Designing a minibinder against a Spaetzle domain-containing protein

A tryptophan near the end of the target chain gave this site its character, offering a broad, flat ring for a binder's helices to gather around. The target was a Spaetzle domain-containing protein from Aphidius gifuensis, and its partner a 64-residue minibinder. All the structures and binding effects that follow were computed, and none was measured.

Target sequence: MFLLFTETTSHFVNVSNNLQELTETSICKLTGLCEAASENELKLIEKAITTISAKNIDVNPISDKLSPEVLKSMEIDNSYNLCSSKIQLLRPVKVLSEKKTWELVLNNAEFEQAIRVKICKAPEKPCNWPSQPNYKSWCHQEYSSRILYSVRLDGTIFKENFQIPSGCCCYGKWLE

Starting binder: NIILKMPEDPEFIKMFARLLLLNLQGDKKNFLKAYEEIMDYVREKEMSDDVIEFLEDMKKKFFQ

Modelled complex:
């Protein structure tokens, strides 16, 4: 019961900021998983995908889906969870690597590498329970490694590991 | 310092929230009772040693 009182307050933090930009641009800025790229970058991706098909290059991409079970969990995510999160399916075309470089990822209507992400709504903020003087808790964004087929500016098709937001978990510790 | 990733088990969360409340209240008698109950639950469910260690540390600090 007490968990529900903090849920309402945390949901409204920062709601007034450009909501359209928050749903698309803020996900890109927060995660490094961007569904937009320049016209030239999109042409390079399209050419790489065409080359894969034309040359019968052996690729085995993984593409996530939003199953009925996952969609149901999105509806009840706020019930007894200590950390509010958003589950979303992204089809990124531009992804920030661990080296802080942008890589072009193969995604279009014909070649799909959809990624199911689970993003903290309030990262590094206290978990949904009453404040305690000797106990600190916070919602931490968890990541998992995902292999994505990508293309370099020179047209080279390659595989790379990327860090994908995969969960929002409550962590806690006792303070002295 | 022990850092715990909270189990997503609803019953564990309920028991742990009660421990936090009793800790805030300084209720040593009821804290110890609730502590024994959650420890029995954690062992029965075979939760990770990290959970056990965190709860043991919590008890130590509460009674210091």
């Amino acid at each position: 019961m007490f968990l529900l009182f903090t849920e309402t307050t945390s949901h409204f933090v920062n709601v007034s900021n450009n909501l359209q930009e928050l749903t698309e641009t803020s996900i890109c800025k927060l995660t490094g998983l961007c569904e937009a790229a320049s016209e030239n970058e999109l042409k390079l991706i399209e050419k790489a995908i065409t080359t894969i098909s034309a040359k019968n290059i052996d690729v085995n991409p993984i593409s996530d889906k939003l199953s009925p079970e996952v969609l149901k969990s999105m509806e009840i995510d706020n019930s007894y969870n200590l950390c509010s999160s958003k589950i979303q399916l992204l089809r990124p075309v531009k992804v920030l690597s661990e080296k802080k470089t942008w890589e072009l990822v193969l995604n279009n209507a014909e070649f799909e590498q959809a990624i199911r992400v689970k993003i903290c709504k309030a990262p590094e903020k206290p978990c949904n329970w009453p404040s305690q003087p000797n106990y600190k808790s916070w919602c931490h964004q968890e990541y998992s490694s995902r292999i994505l087929y990508s293309v370099r500016l020179d047209g080279t098709i390659f595989k790379e590991n990327f860090q994908i937001p995969s969960g929002c978990c409550c962590y806690g510790k006792w303070l002295e | 310092n022990i850092i715990l990733k909270m189990p997503e088990d609803p019953e564990f969360i309920k028991m742990f929230a009660r421990l936090l409340l009793l800790n805030l209240q300084g209720d040593k008698k009821n804290f110890l009772k609730a502590y024994e109950e959650i420890m029995d639950y954690v062992r029965e469910k075979e939760m990770s040693d990290d959970v056990i260690e965190f709860l043991e540390d919590m008890k130590k600090k509460f009674f210091q």

That tryptophan was Trp174, and in the starting model it met binder Leu20 and Asn23 from helix 1 and Phe54, Met58 and Lys61 from helix 3. Helix 1 also covered target Trp129 and Tyr135. The binder's opening loop ran along a target strand, its Leu4 and Met6 forming backbone hydrogen bonds with Gly172 and Cys170. Each design was made from, and compared with, the best so far, called the template.

1. Binder Asn1 to Leu, in the opening loop, and Phe54 to Met, in helix 3, were predicted to impair binding severely. Asn1 had only grazed the target, whereas Phe54 had rested on target Tyr135, Gly172, Lys173 and Trp174. No reliable pose emerged, so the lost ring was a suspect rather than an established cause.

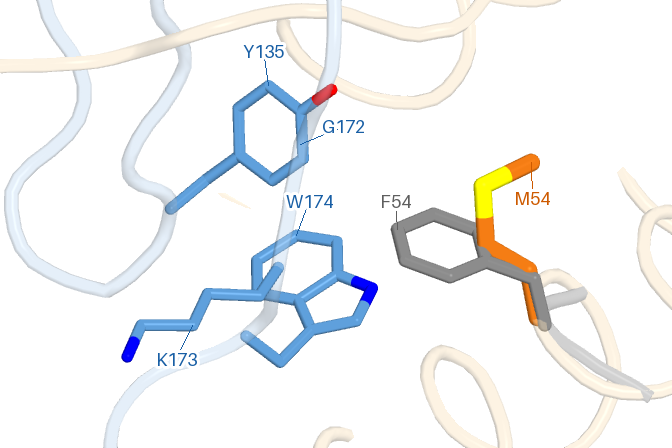
Binder Phe54 to Met, overlaid on the template's pose, with the old side chain gray, the new one orange and target Tyr135, Gly172, Lys173 and Trp174 blue. In every panel, a dashed line is a polar contact in that particular model; the discussion ignores those that don't recur across predictions.

2. With Phe16 to Tyr in helix 1 and Phe54 to Val, the binder greatly underperformed in silico and could not be placed with confidence. Phe16 had lain against target Trp129 and Tyr135. A hydroxyl there may have been costly to bury, or valine too short to cover the neighbouring aromatic surface.

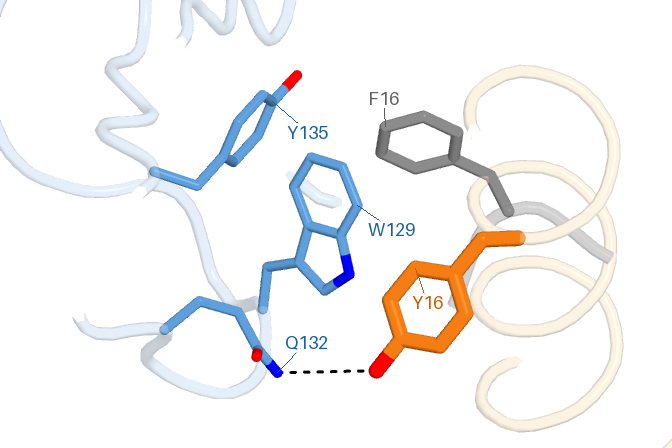
Binder Phe16 to Tyr beside target Trp129, Gln132 and Tyr135.

3. Binder Leu4 to Thr, Phe16 to Ile and Leu20 to Lys were together expected to hurt badly. Leu20 had nestled among target Trp129, Gln132, Tyr135 and Trp174, plausibly a poor home for a charge. But the pose was uncertain, and the other edits could have disturbed backbone pairing or ring packing.

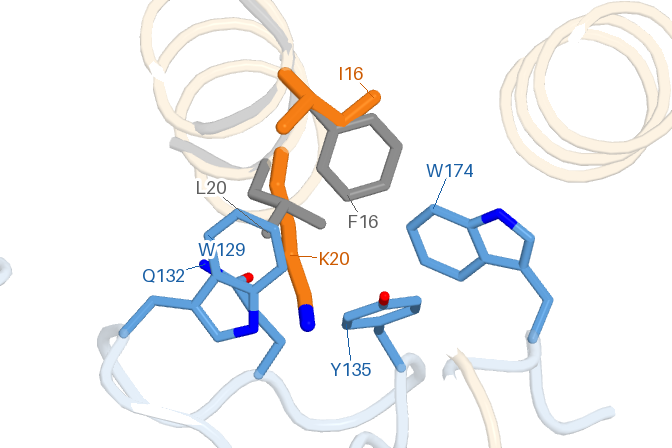
Binder Leu20 to Lys and Phe16 to Ile, overlaid on the template's pose, with target Trp129, Gln132, Tyr135 and Trp174.

4. In the binder's helix 1, Leu21 to Phe and Leu24 to Phe left predicted binding about the same. Phe24 kept target Pro133 and added Gln132, while Phe21 found no lasting partner. Elsewhere, the salt bridge between binder Lys5 and target Glu142 disappeared, so gains and losses may have cancelled. The template stayed.

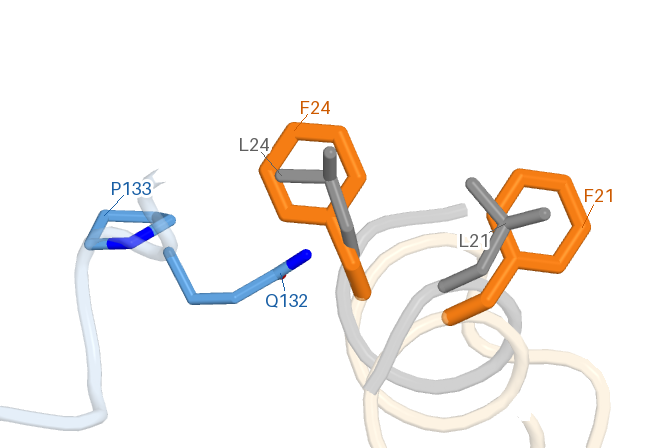
Binder Leu24 to Phe and Leu21 to Phe near target Gln132 and Pro133.

5. Binder Lys5 to Ile, in the loop, and Asp57 to His, in helix 3, were predicted to impair binding. Isoleucine still lay against target Cys169 and Tyr171 but could not pair with Glu142. His57 settled onto target Trp174, which aspartate had only brushed, perhaps too small a gain to repay the lost charge pair.

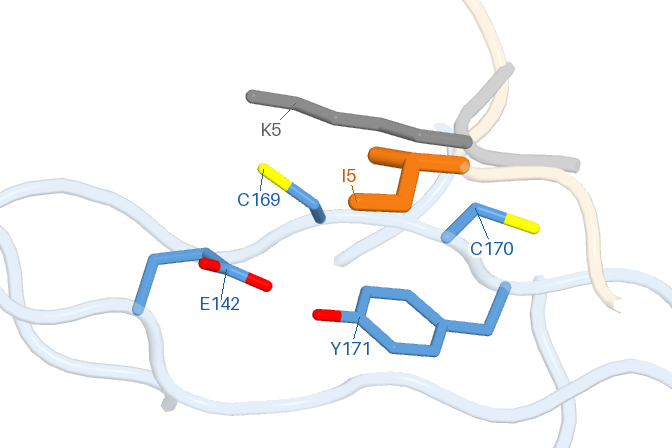
Binder Lys5 to Ile with target Glu142, Cys169, Cys170 and Tyr171.

6. Binder Lys5 to Arg and Pro10 to Gln, the latter in helix 1, were predicted to improve binding. Arginine kept the salt bridge to target Glu142 and the packing on Cys169 and Tyr171; its flat, charged tip may suit an acid beside an aromatic ring. Gln10 merely skimmed target Tyr80, while binder Ile13 came to rest on that ring and binder Asn23 gained a hydrogen bond to target Gln132. Neither edit could be credited alone, and both entered the template.

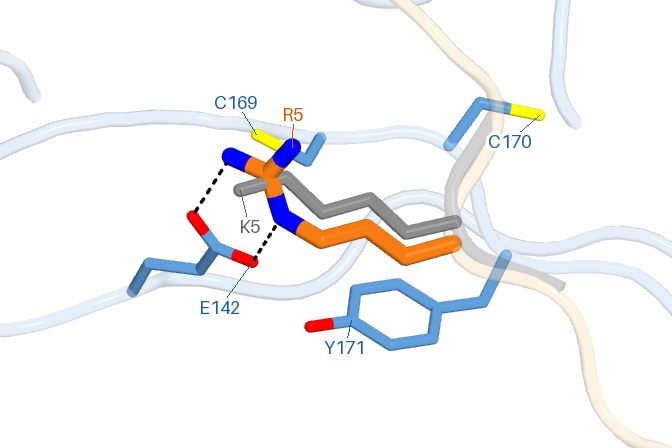
Binder Lys5 to Arg with target Glu142, Cys169, Cys170 and Tyr171.

7. A binder carrying Met6 to Val, Leu21 to Phe and Met58 to Leu underperformed in silico. Valine held the backbone bond to target Cys170 and still met Trp129, but no longer reached Leu82. Positions 21 and 58 kept their partners, which suggested the shorter loop residue as a cause, although binder Asn23 also lost its hydrogen bond.

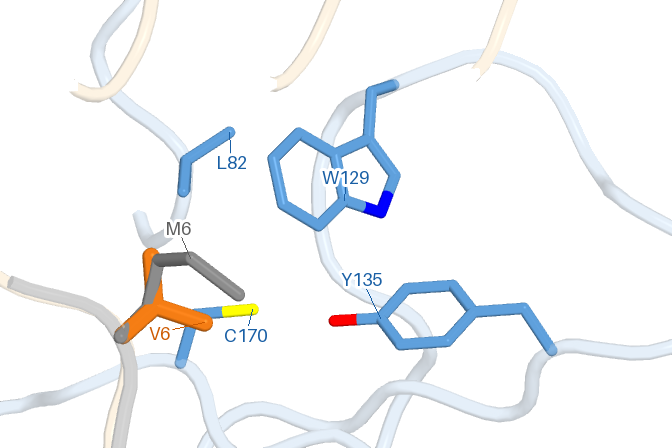
Binder Met6 to Val among target Leu82, Trp129, Tyr135 and Cys170.

8. Gln10 to Val and Phe54 to Trp in the binder were expected to hurt. Position 10 stayed at the fringe. Tryptophan retained target Tyr135 and Trp174 but gave up Gly172 and Lys173, so the larger ring may have fitted this patch less snugly.

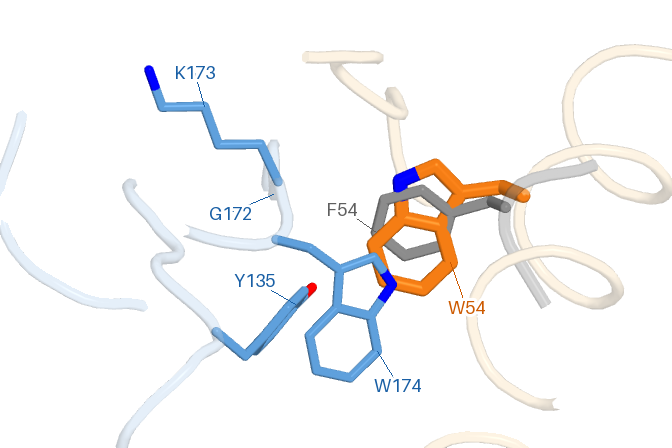
Binder Phe54 to Trp beside target Tyr135, Gly172, Lys173 and Trp174.

9. Ala17 to Gly and Leu21 to His, both in the binder's helix 1, were expected to help. Glycine surrendered most of alanine's contact with target Trp129, while histidine leaned on Pro130, where leucine had only grazed Gln132. Glycine usually destabilizes a helix, and these contacts did not clearly explain the gain. Both edits were carried forward.

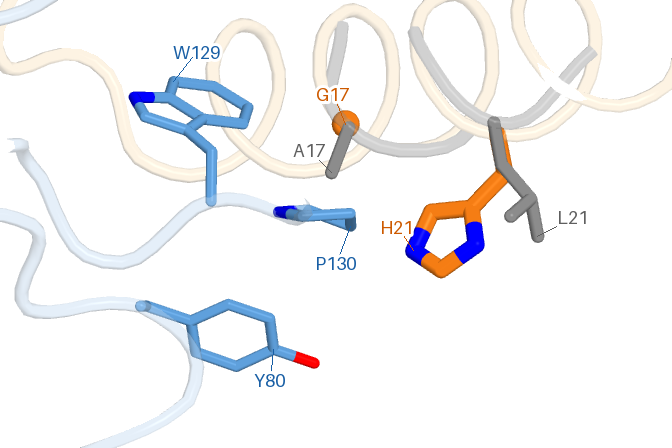
Binder Leu21 to His and Ala17 to Gly near target Tyr80, Trp129 and Pro130.

10. Binder Ile3 to Arg and Phe54 to Leu were predicted to impair binding sharply, leaving no trustworthy pose. In the loop, Ile3 had sat against target Trp138, Tyr171 and Lys173, where arginine might have been repelled by the lysine. Leucine, meanwhile, again removed the ring at 54. Either could have been responsible.

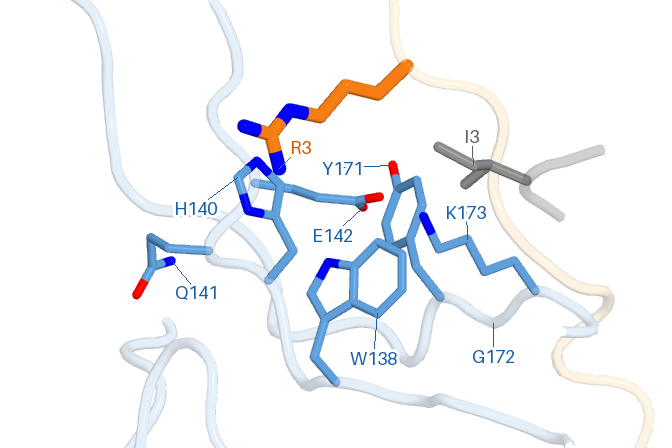
Binder Ile3 to Arg, overlaid on the template's pose, with target residues including Trp138, Glu142, Tyr171 and Lys173.

11. With Glu8 to Gln, His21 to Glu and Phe54 to His, the binder outperformed the template in silico. His54 let go of target Gly172 and Lys173 and a backbone hydrogen bond to Trp174, but stayed against Tyr135 and Trp174 and formed a hydrogen bond to the tyrosine. A compact polar ring may therefore suit this spot. Loop residue Gln8 brushed target Cys169, and binder Glu21 traded target Pro130 for a faint touch on Gln132. All three edits joined the template, their contributions unresolved.

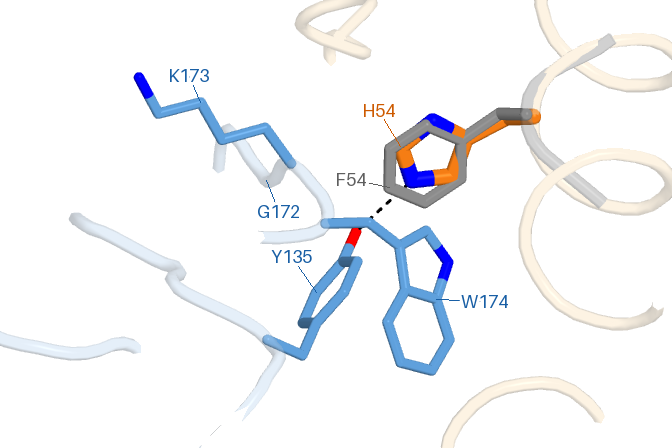
Binder Phe54 to His beside target Tyr135, Gly172, Lys173 and Trp174.

12. Binder Ile2 to Glu and Lys61 to Arg made no real difference in silico and were not kept. Loop position 2 remained marginal. Arg61 stayed on target Trp174 and added a hydrogen bond to the Leu175 backbone, while binder Asn23 lost one to target Asn134, possibly an even trade.

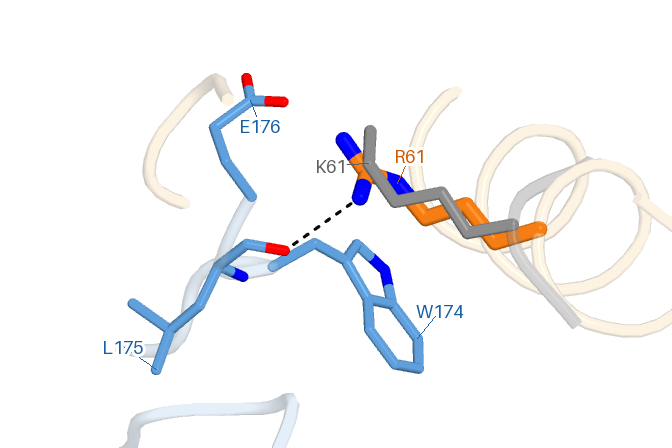
Binder Lys61 to Arg near target Trp174, Leu175 and Glu176.

13. Binder Asn1 to Asp, Gln10 to Ser and Asn23 to Asp were expected to hurt greatly. In the template, Asn1 had bonded to the backbone of target Trp174 and touched Glu176, while Asn23 had hydrogen-bonded to target Gln132 and Asn134. Added negative charge may have been unwelcome, especially near the glutamate, but there was no dependable pose to check.

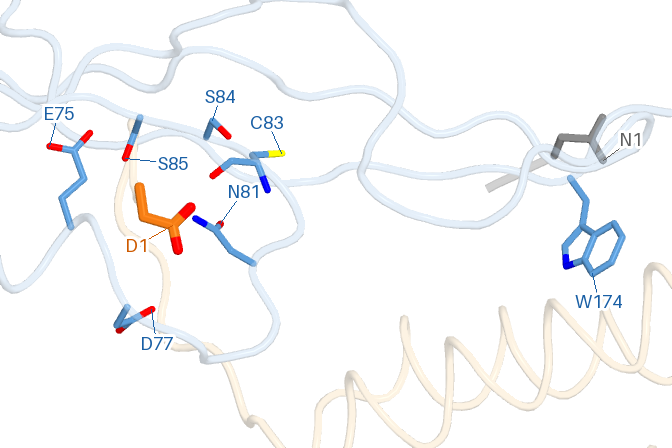
Binder Asn1 to Asp, overlaid on the template's pose, with target residues including Glu75, Asp77 and Trp174.

14. After Asn23 to Met and Lys61 to Tyr, the binder roughly matched the template in silico. Met23 exchanged hydrogen bonds for packing on target Gln132 and Trp174, and Tyr61 spread across target Asn134, Trp174 and Leu175. In possible compensation, binder Met6 lost target Leu82, and binder Leu20 lost target Tyr135 and its bond to Gln132. Neither edit was retained.

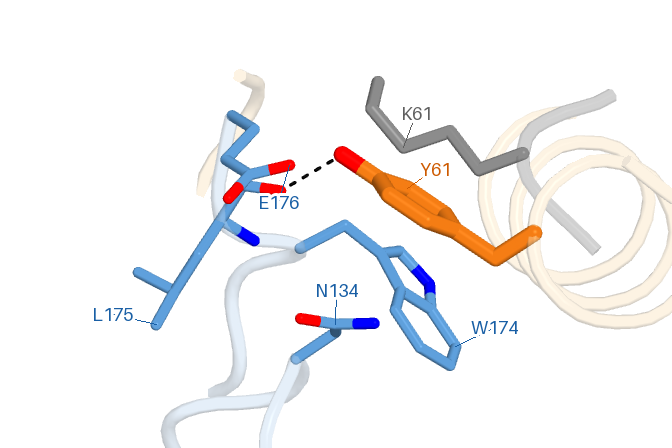
Binder Lys61 to Tyr with target Asn134, Trp174, Leu175 and Glu176.

15. Binder Leu4 to Asn, His54 to Trp and Asp57 to Glu were predicted to impair binding severely. Tryptophan replaced the small ring that had bonded to target Tyr135, and may have been too bulky, as design 8 suggested. With no clear pose, disturbed pairing between binder position 4 and target Gly172 was also possible; Asp57 had hardly engaged the target.

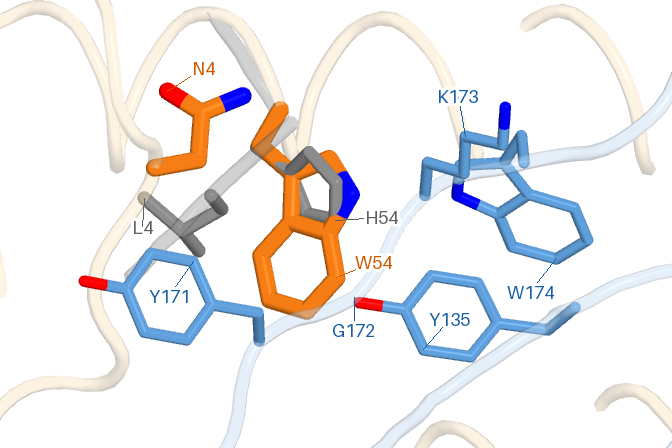
Binder His54 to Trp and Leu4 to Asn, overlaid on the template's pose, with target residues including Tyr135, Gly172 and Trp174.

16. The binder with Arg5 to Trp, Gln8 to Gly and Met58 to Phe underperformed by a wide margin in silico. Trp5 preserved packing on target Cys169 and Tyr171 but forfeited the Glu142 salt bridge, echoing design 5. Gly8 made no stable contact and might have loosened the loop, while Phe58 still met target Trp174. Lost charge was one plausible contributor.

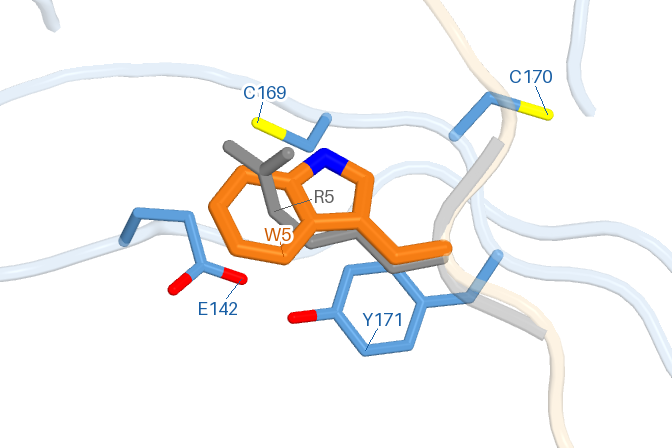
Binder Arg5 to Trp with target Glu142, Cys169, Cys170 and Tyr171.

17. Binder Phe12 to Tyr and Lys61 to Tyr were expected neither to help nor to hurt, and the template stood. Position 12, in helix 1, had no persistent target contact either way. Tyr61 kept target Trp174 and added Glu176, again suggesting a tolerant position.

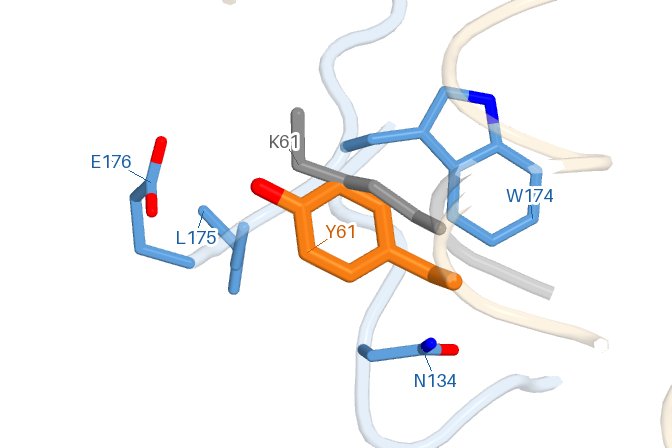
Binder Lys61 to Tyr beside target Asn134, Trp174, Leu175 and Glu176.

18. Pairing binder Met6 to His with Lys61 to Tyr was predicted to impair binding drastically, and the pose became unreliable. Met6 had reached among target Leu82, Trp129, Tyr135 and Cys170. Since Tyr61 had twice been tolerated, the likelier problem was a rigid, polar histidine in that hydrophobic pocket.

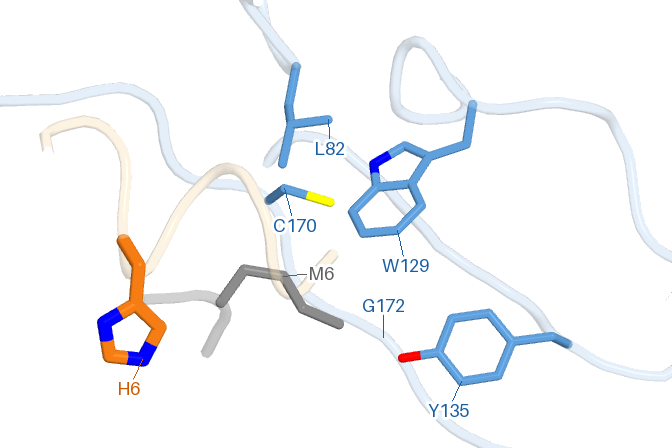
Binder Met6 to His, overlaid on the template's pose, with target Leu82, Trp129, Tyr135, Cys170 and Gly172.

19. Ile3 to Val with Met6 to His, both in the binder's loop, was expected to hurt badly. Valine trimmed the side chain that had rested on target Trp138, Tyr171 and Lys173. Again no convincing pose formed, and the edit shared with design 18 strengthened the case against histidine at 6.

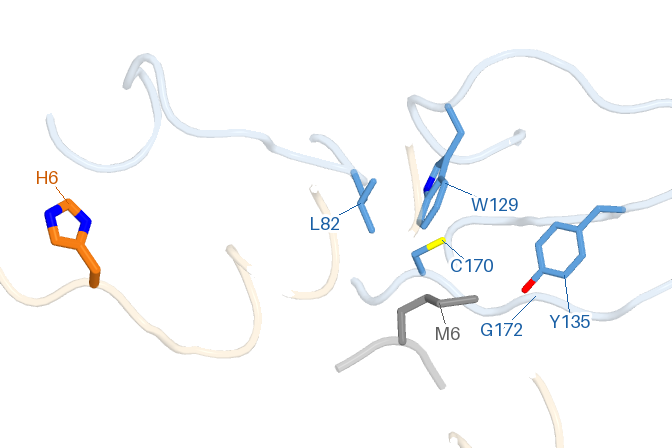
Binder Met6 to His, superimposed on the template's pose, among target Leu82, Trp129, Tyr135, Cys170 and Gly172.

The best overall was design 11, which far outperformed the start in silico and had a confidently predicted interface. Its net edits were Lys5 to Arg, Glu8 to Gln, Pro10 to Gln, Ala17 to Gly, Leu21 to Glu and Phe54 to His.

Final binder: NIILRMPQDQEFIKMFGRLLELNLQGDKKNFLKAYEEIMDYVREKEMSDDVIEHLEDMKKKFFQ

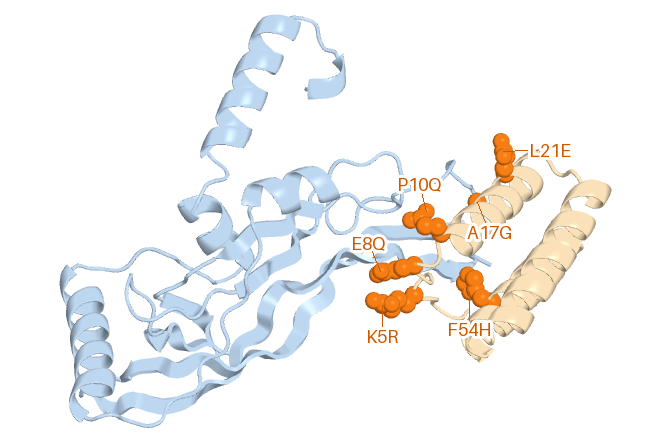
The whole final complex, with the target pale blue, the binder pale orange and side chains that differ from the start as orange spheres.

So what did this target want? Edits always came in groups, so the preferences were inferred. In the binder's loop, the predictions favored backbone pairing from positions 4 and 6 to target Gly172 and Cys170, with hydrophobic isoleucine retained at 3. They favored a positive side chain at 5 facing target Glu142, arginine in the best design, and a long, flexible, nonpolar methionine at 6.

On the binder's helices, the predictions favored keeping Phe16 and Leu20 over target Trp129 and Tyr135, and a modest ring at 54 against target Tyr135 and Trp174, where histidine could also form a hydrogen bond. Binder Met58 and Lys61 completed the cover of that tryptophan, though 61 also accepted arginine or tyrosine.

The binder features to avoid, by these predictions, were an uncharged residue at 5, histidine or a short side chain at 6, and a nonaromatic or oversized one at 54. On thinner evidence, they also included positive charge at 3 or 20 and negative charge at 1 or 23.